A threonine on a target helix centres this site, offering hydrogen bonds through both its backbone and its side chain. The target is the PBS-linker domain of the 34.5 kDa phycoerythrocyanin-associated phycobilisome rod linker from Mastigocladus laminosus, and the binder is a helical, 63-residue minibinder. All structures and binding effects here come from computation rather than measurement.

Target sequence: STSVAERLAIKDEVDKKIELRPNWSEDELQIVFKTAYEQVFGRQGLYASQRFATAEALLRNGKISVKQFIELLAKSEFYKECFFYNNSQVRFIELNYKHLLGRAPYDQSEIAFHVDLYAAAGYDAEIESYIYSPEYDNAFGNFVVPYYRGFQSIPGMKTVGFNRIFELYRGRANSDN

Starting binder: RRVSEELRERVKEVAAEVTPDNLAAVIDAIDRLIRDNADGDDDDETEEIVEAAAQLLDENLSR

Backbone model:
Amino acid sequence: STSVAERLAIKDEVDKKIELRPNWSEDELQIVFKTAYEQVFGRQGLYASQRFATAEALLRNGKISVKQFIELLAKSEFYKECFFYNNSQVRFIELNYKHLLGRAPYDQSEIAFHVDLYAAAGYDAEIESYIYSPEYDNAFGNFVVPYYRGFQSIPGMKTVGFNRIFELYRGRANSDN
Amino acid sequence: RRVSEELRERVKEVAAEVTPDNLAAVIDAIDRLIRDNADGDDDDETEEIVEAAAQLLDENLSR
């Protein structure tokens, strides 16, 4: 049977889609920032002193979209410090799927693709491959903050990758930055 | 002059280098400068620096 966590995640996904709509209020914009930080940087999010203030101002002023805001966060040195420099490449790819597409990789072919992409084209291209993918556009478009899309209904899919993600976040909980 | 005036000049220098191709790197550099150098408690001053940075980026890209 479906686990309680899976049922709650499915329900939360339906009920908690965060979108920056036209004529947003400041409260709605602050929710967008908070939700983006939590999704991209994990459960802890960011302390107020760590916010991406210039990126926030550009989004507030309509100069960039939410998709572009997410891109800036994932291309930042802070994202590299959290997830890139201290992890294996496979683990980094797993985290990118979680943070930017809201799911684990489905199989080794997805991981191999990103290993080859990084080797051929570098860090920025690796990040762009998630955000500017058809999957991202179909799921989130330009103005929906990425979210955890629950366990996909693929028969036989294992949840081992999510356990590694949880273990990583526990190991990084000592960061004060 | 105050430390914040040095921060404003450094932010201006980084913002002046912006192009469409390096926008993400420039924004990240500016935000890191602000985070690293605004560890004091002056939120009003930080917001002024942020707004000036956003305006400079917009101006330099719009030419």
């Amino acid at each position: 049977s479906t686990s309680v966590a899976e049922r709650l995640a499915i329900k939360d996904e339906v009920d908690k889609k965060i979108e920056l709509r036209p004529n947003w209020s400041e409260d709605e914009l602050q929710i967008v920032f908070k939700t983006a930080y939590e999704q991209v940087f994990g459960r802890q999010g960011l302390y107020a002193s760590q916010r991406f203030a210039t990126a926030e101002a550009l989004l507030r002023n309509g100069k960039i979209s939410v998709k572009q805001f997410i891109e800036l966060l994932a291309k930042s040195e802070f994202y590299k410090e959290c997830f890139f420099y201290n992890n294996s490449q496979v683990r980094f790819i797993e985290l990118n799927y979680k943070h930017l597409l809201g799911r684990a990789p489905y199989d080794q072919s997805e991981i191999a693709f990103h290993v080859d992409l990084y080797a051929a084209a570098g860090y920025d291209a690796e990040i762009e491959s998630y955000i500017y993918s058809p999957e991202y556009d179909n799921a989130f478009g330009n103005f929906v903050v990425p979210y955890y899309r629950g366990f996909q209904s693929i028969p036989g899919m294992k949840t081992v990758g999510f356990n590694r993600i949880f273990e990583l976040y526990r190991g990084r909980a000592n960061s004060d930055n | 002059r105050r430390v914040s005036e040095e921060l404003r000049e450094r932010v201006k220098e980084v913002a002046a280098e912006v192009t469409p191709d390096n926008l993400a790197a420039v924004i990240d550099a500016i935000d890191r400068l602000i985070r690293d150098n605004a560890d004091g408690d002056d939120d009003d001053e930080t917001e002024e620096i942020v707004e000036a940075a956003a305006q400079l980026l917009d101006e330099n890209l719009s030419r």

That threonine is T54. On binder helix 2, D31 hydrogen-bonds to it, I27 rests against target T54, A55, L58 and L72, and D28 bonds to the backbone of target E77. Binder helix 3 adds salt bridges from E47 to target R51 and from D58 to target K63. Each candidate is built on and compared with the reference, the best design so far. Edits always name binder residues.

## Candidate 1: R35E

The predicted change in binding for R35E is essentially none. On helix 2, arginine only grazes target S49 and Q50, while glutamate forms a salt bridge with target R51. Binder D28 also ends up near the like-charged target E77, which may offset the gain. The edit is dropped.

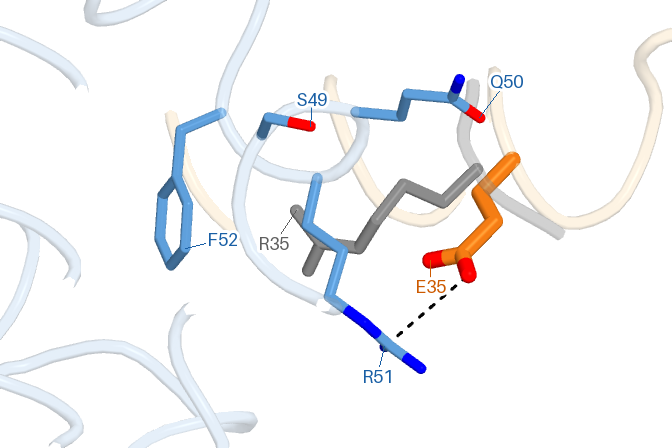
R35E, with the old side chain gray, the new one orange, and target S49, Q50, R51 and F52 blue. Here and below, any dashes link polar atoms that lie close in one sampled model; only those that persist from model to model count as bonds in the text.

## Candidate 2: R35L

R35L produces tighter predicted binding. Leucine only brushes target Q50 and R51. Binder D31 gains packing against target R51, but it does so with glutamate too, so the contacts leave the advantage unexplained. An uncharged, helix-friendly side chain may simply suit this edge. This becomes the reference.

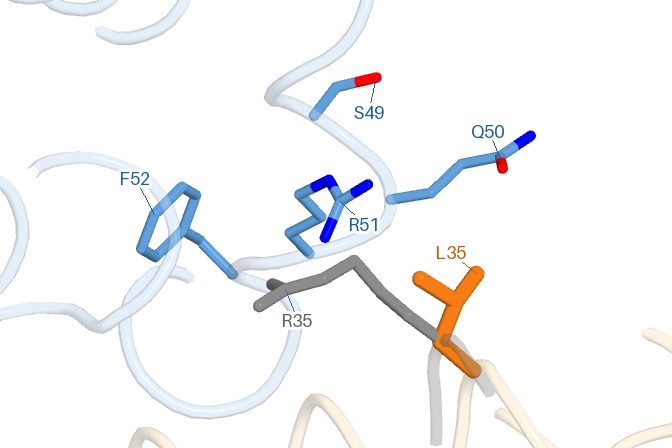
R35L beside target S49, Q50, R51 and F52.

## Candidate 3: D28E

For D28E, the predicted call is no real effect. The longer acid on helix 2 keeps the contact with target S76 and the bond to the target E77 backbone, and adds packing on E77. Either carboxylate seems to serve, and the reference stands.

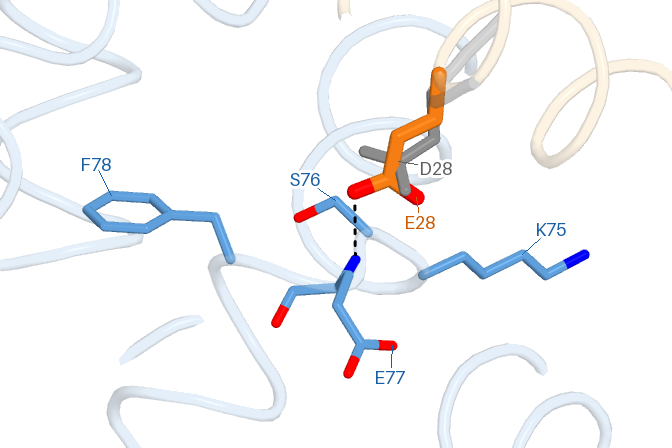
D28E with target K75, S76, E77 and F78.

## Candidate 4: R32A, E51L

The variant with R32A and E51L performs worse than the reference in prediction. Position 32 on helix 2 gives up its packing on target E77, and position 51 on helix 3 its hydrogen bond to target N61. Binder A24 and D28 also lose their hold on target K75 through E77, so loosening of that patch may explain the decline. Neither edit is kept.

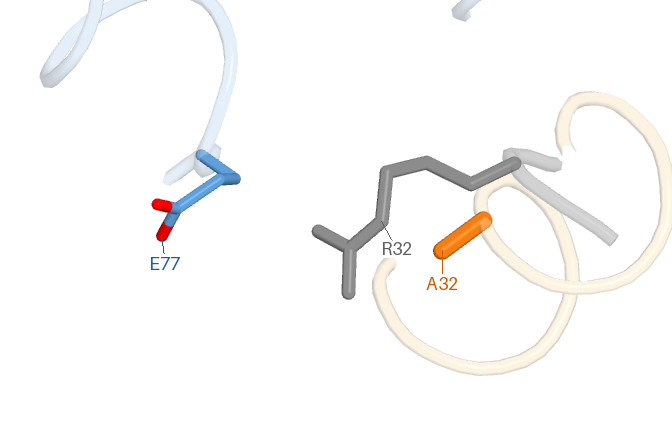
R32A beside target E77.

## Candidate 5: D58A

The D58A variant is modelled to bind about as tightly as the reference. Alanine on helix 3 still lies against target K63 but cannot form the salt bridge, suggesting that this charge pair contributes little overall. D58 stays.

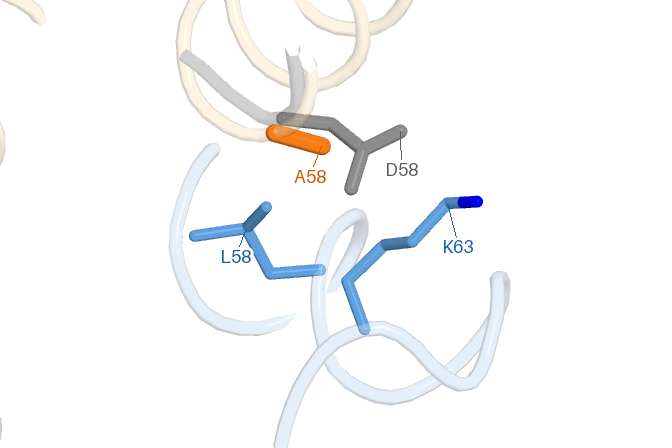
D58A with target L58 and K63.

## Candidate 6: E51H

Incorporating E51H is expected to leave affinity about the same. Histidine loses the hydrogen bond to target N61 and finds no lasting replacement. That bond looks dispensable, which casts suspicion on R32A in candidate 4 without isolating it. The reference is unchanged.

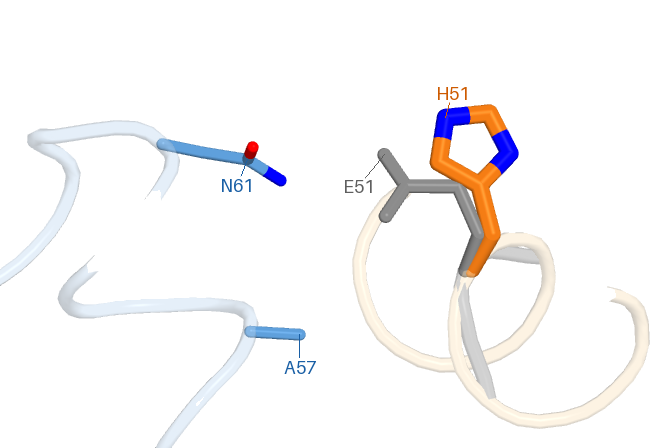
E51H near target A57 and N61.

## Candidate 7: D31R, R32K, A54G

The computed change in binding for D31R, R32K and A54G is a large decrease. In the reference, D31 nestles against target R51 through T54, bonding to the backbone of A53 and T54 and to the T54 side chain. Binder R32 meets target E77, and binder A54, on helix 3, meets target L58.

The variant cannot be placed reliably, so its contacts are unknown. Replacing a compact hydrogen-bond acceptor with a long cation is a plausible cause, though glycine may also weaken helix 3. All three edits are discarded.

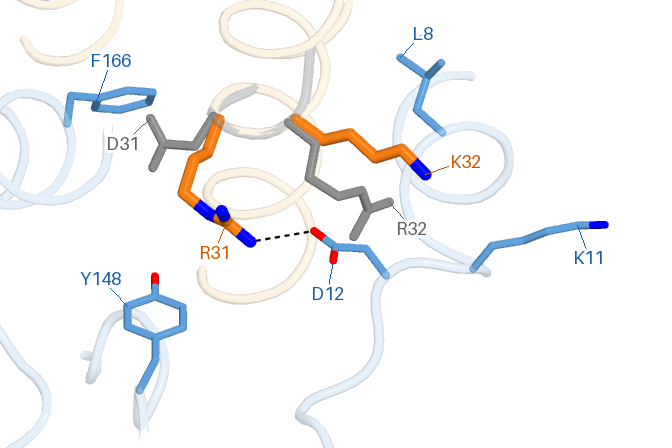
D31R and R32K, with the old binder laid onto the new pose, near target L8, K11, D12, Y148 and F166.

## Candidate 8: I27Y, D28K, D58Y

Together, I27Y, D28K and D58Y produce far weaker predicted binding. The original residues touch the patch around target L58 and L72, the target E77 backbone and target K63, respectively, but no trustworthy arrangement emerges for their replacements. Tyrosine may crowd position 27, and lysine cannot accept hydrogen bonds as aspartate does. The effects cannot be separated, and nothing is carried forward.

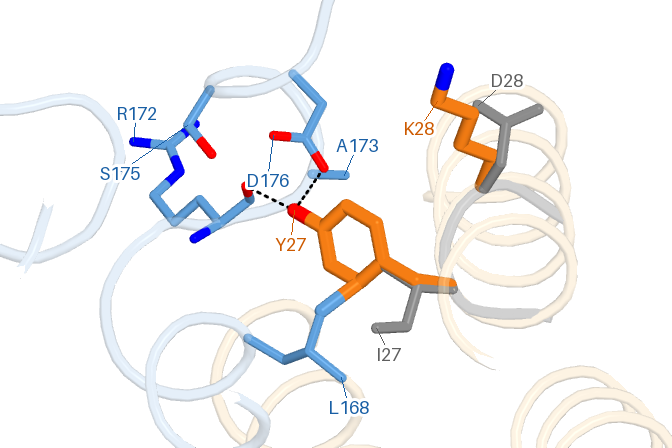
I27Y and D28K, with the old binder laid onto the new pose, near target L168, R172, A173, S175 and D176.

## Candidate 9: D21S, D28E, G40K

For D21S, D28E and G40K, the predicted call is slightly enhanced binding. In a binder loop, S21 now skims target D124, perhaps relieving repulsion between acids. E28 retains the aspartate's contacts, adding packing on target E77 and a bond to the target F78 backbone. Position 40 on helix 2 stays out of contact. D28E alone is neutral, so the gain may need the other edits. All three enter the reference.

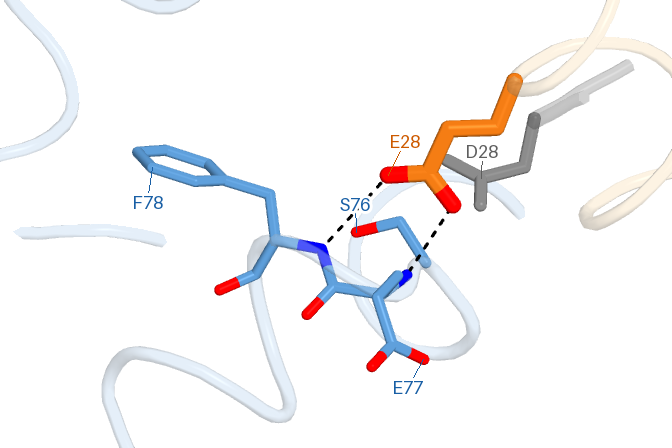
D28E with target S76, E77 and F78.

## Candidate 10: E28Y, A53N

The variant with E28Y and A53N is predicted to perform slightly worse than the reference. Tyrosine lies against target F52, E77 and F78 but forfeits the glutamate's backbone bonds. On helix 3, asparagine turns a faint contact with target T54 into a hydrogen bond. Binder R32 and E47 gain polar contacts, while binder I27 and D31 lose some packing. The lost backbone bonds may outweigh the additions, and both edits are dropped.

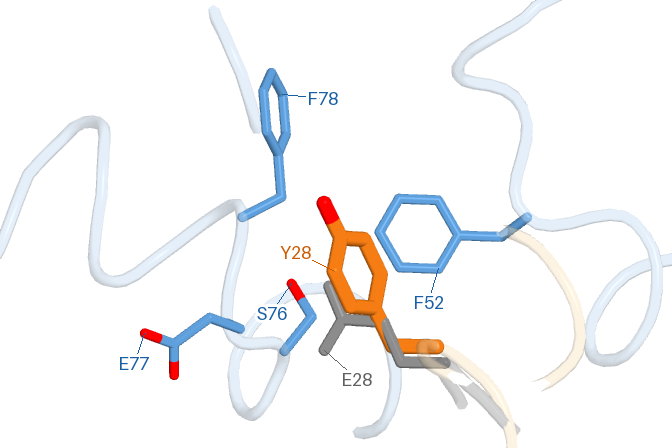
E28Y among target F52, S76, E77 and F78.

## Candidate 11: V26R, I27A, A29E

The variant carrying V26R, I27A and A29E is modelled to bind more tightly than the reference. Where isoleucine touches target T54, A55 and L72, alanine reaches only T54. Positions 26 and 29, also on helix 2, have no stable target partner before or after. The contacts do not explain the gain, although a smaller residue at 27 might let the helix settle better. This becomes the reference.

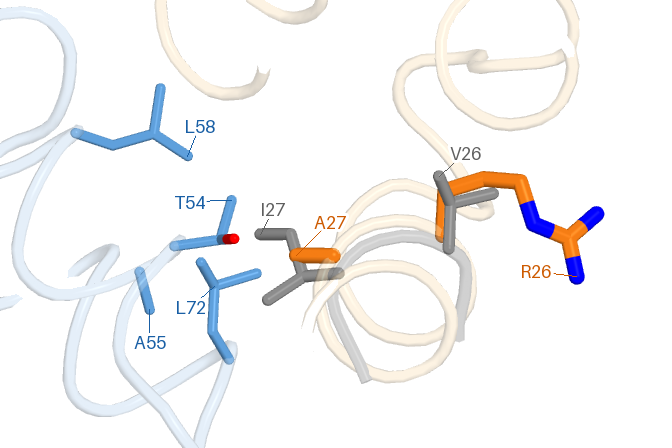
I27A and V26R with target T54, A55, L58 and L72.

## Candidate 12: A53G

Incorporating A53G is not expected to alter affinity appreciably. Glycine loses a glancing contact with target T54. The bond from binder E28 to target F78 and the packing of binder L35 on target Q50 also go, so these appear secondary. Alanine is retained.

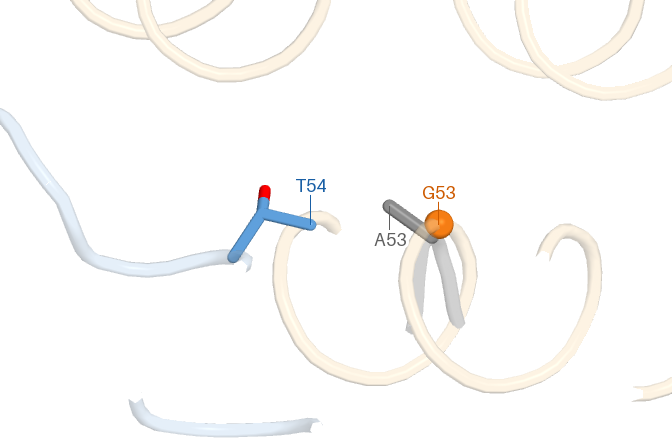
A53G beside target T54.

## Candidate 13: R8L, D58A

The computed change in binding for R8L with D58A is negligible. Position 8 on helix 1 engages the target with neither side chain, and A58 again keeps the packing on target K63 without the salt bridge. Neither edit is adopted.

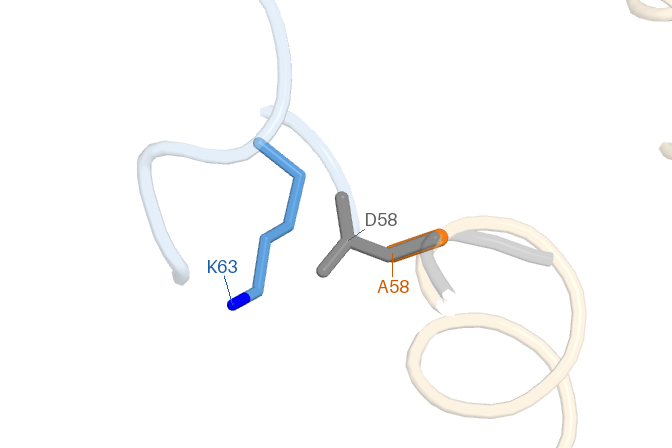
D58A beside target K63.

## Candidate 14: E9A

E9A leaves predicted binding essentially unaltered. Both glutamate and alanine sit on helix 1 away from the target, which probably explains the indifference. The reference stands.

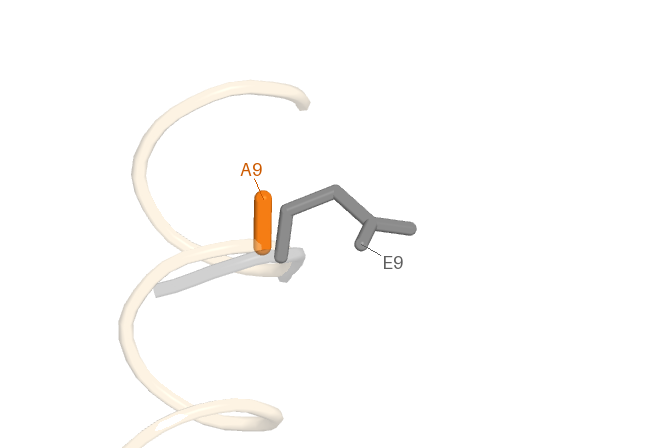
E9A, with no target residue close enough to draw.

## Candidate 15: A16E, A25R, D41L

For A16E, A25R and D41L, the predicted call is a slight enhancement. On helix 2, arginine reaches target D124 and forms a salt bridge where alanine has no partner. Position 16 on helix 1 and loop position 41 remain unengaged. The bridge is the likeliest contributor, though it is not tested alone. All three edits are kept.

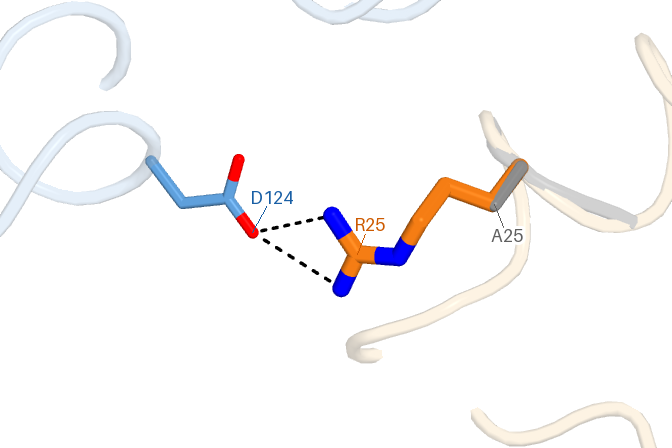
A25R with target D124.

## Candidate 16: Q55E, D58A

The variant with Q55E and D58A is predicted to perform slightly better than the reference. Position 55 on helix 3 has no persistent target contact in either form, and A58 rests on target K63 without the salt bridge. D58A is neutral in earlier backgrounds, so Q55E or the combination may be responsible, but the contacts do not show how. Both edits are kept.

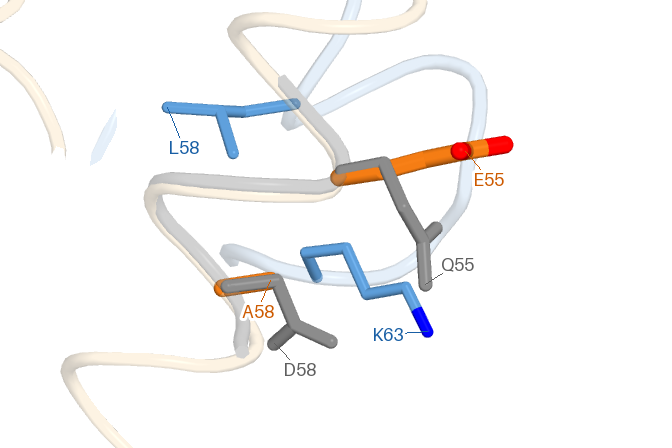
D58A and Q55E with target L58 and K63.

## The resulting design

Candidate 16 is the best overall, with a confidently modelled interface and far better predicted binding than the start.

Final binder: RRVSEELRERVKEVAEEVTPSNLARRAEEIDRLILDNADKLDDDETEEIVEAAAELLAENLSR

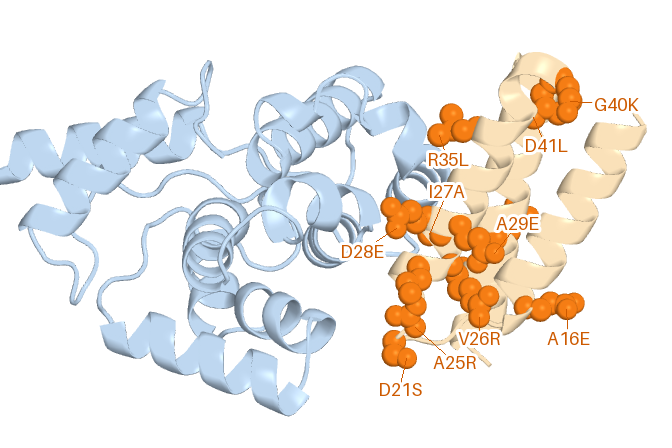
The final complex, with the target pale blue, the binder pale orange and side chains that differ from the start as orange spheres.

## What this target wants

The predictions favor a helix 2 that presents acids to the target's backbone: D31 at target A53 and T54, and aspartate or glutamate at 28 facing target E77. Around these, they favor leucine at 35 and keeping R32. Alanine at 27 and an arginine at 25 reaching target D124 also feature, though both are supported only by grouped edits.

Nonpolar side chains complete the modelled interface. Binder L23 and A24 cover target L72, while binder V50, A54 and L57 line target A53, A57 and L58. The hydrogen bond to target N61 and the salt bridge to target K63 appear optional.

The predictions disfavor combinations that put a positive charge at binder position 28 or 31, tyrosine at 27 or 28, alanine at 32 or glycine at 54. None of these is tested alone, but every candidate that removes the acid at 28 or 31 is predicted to bind less well.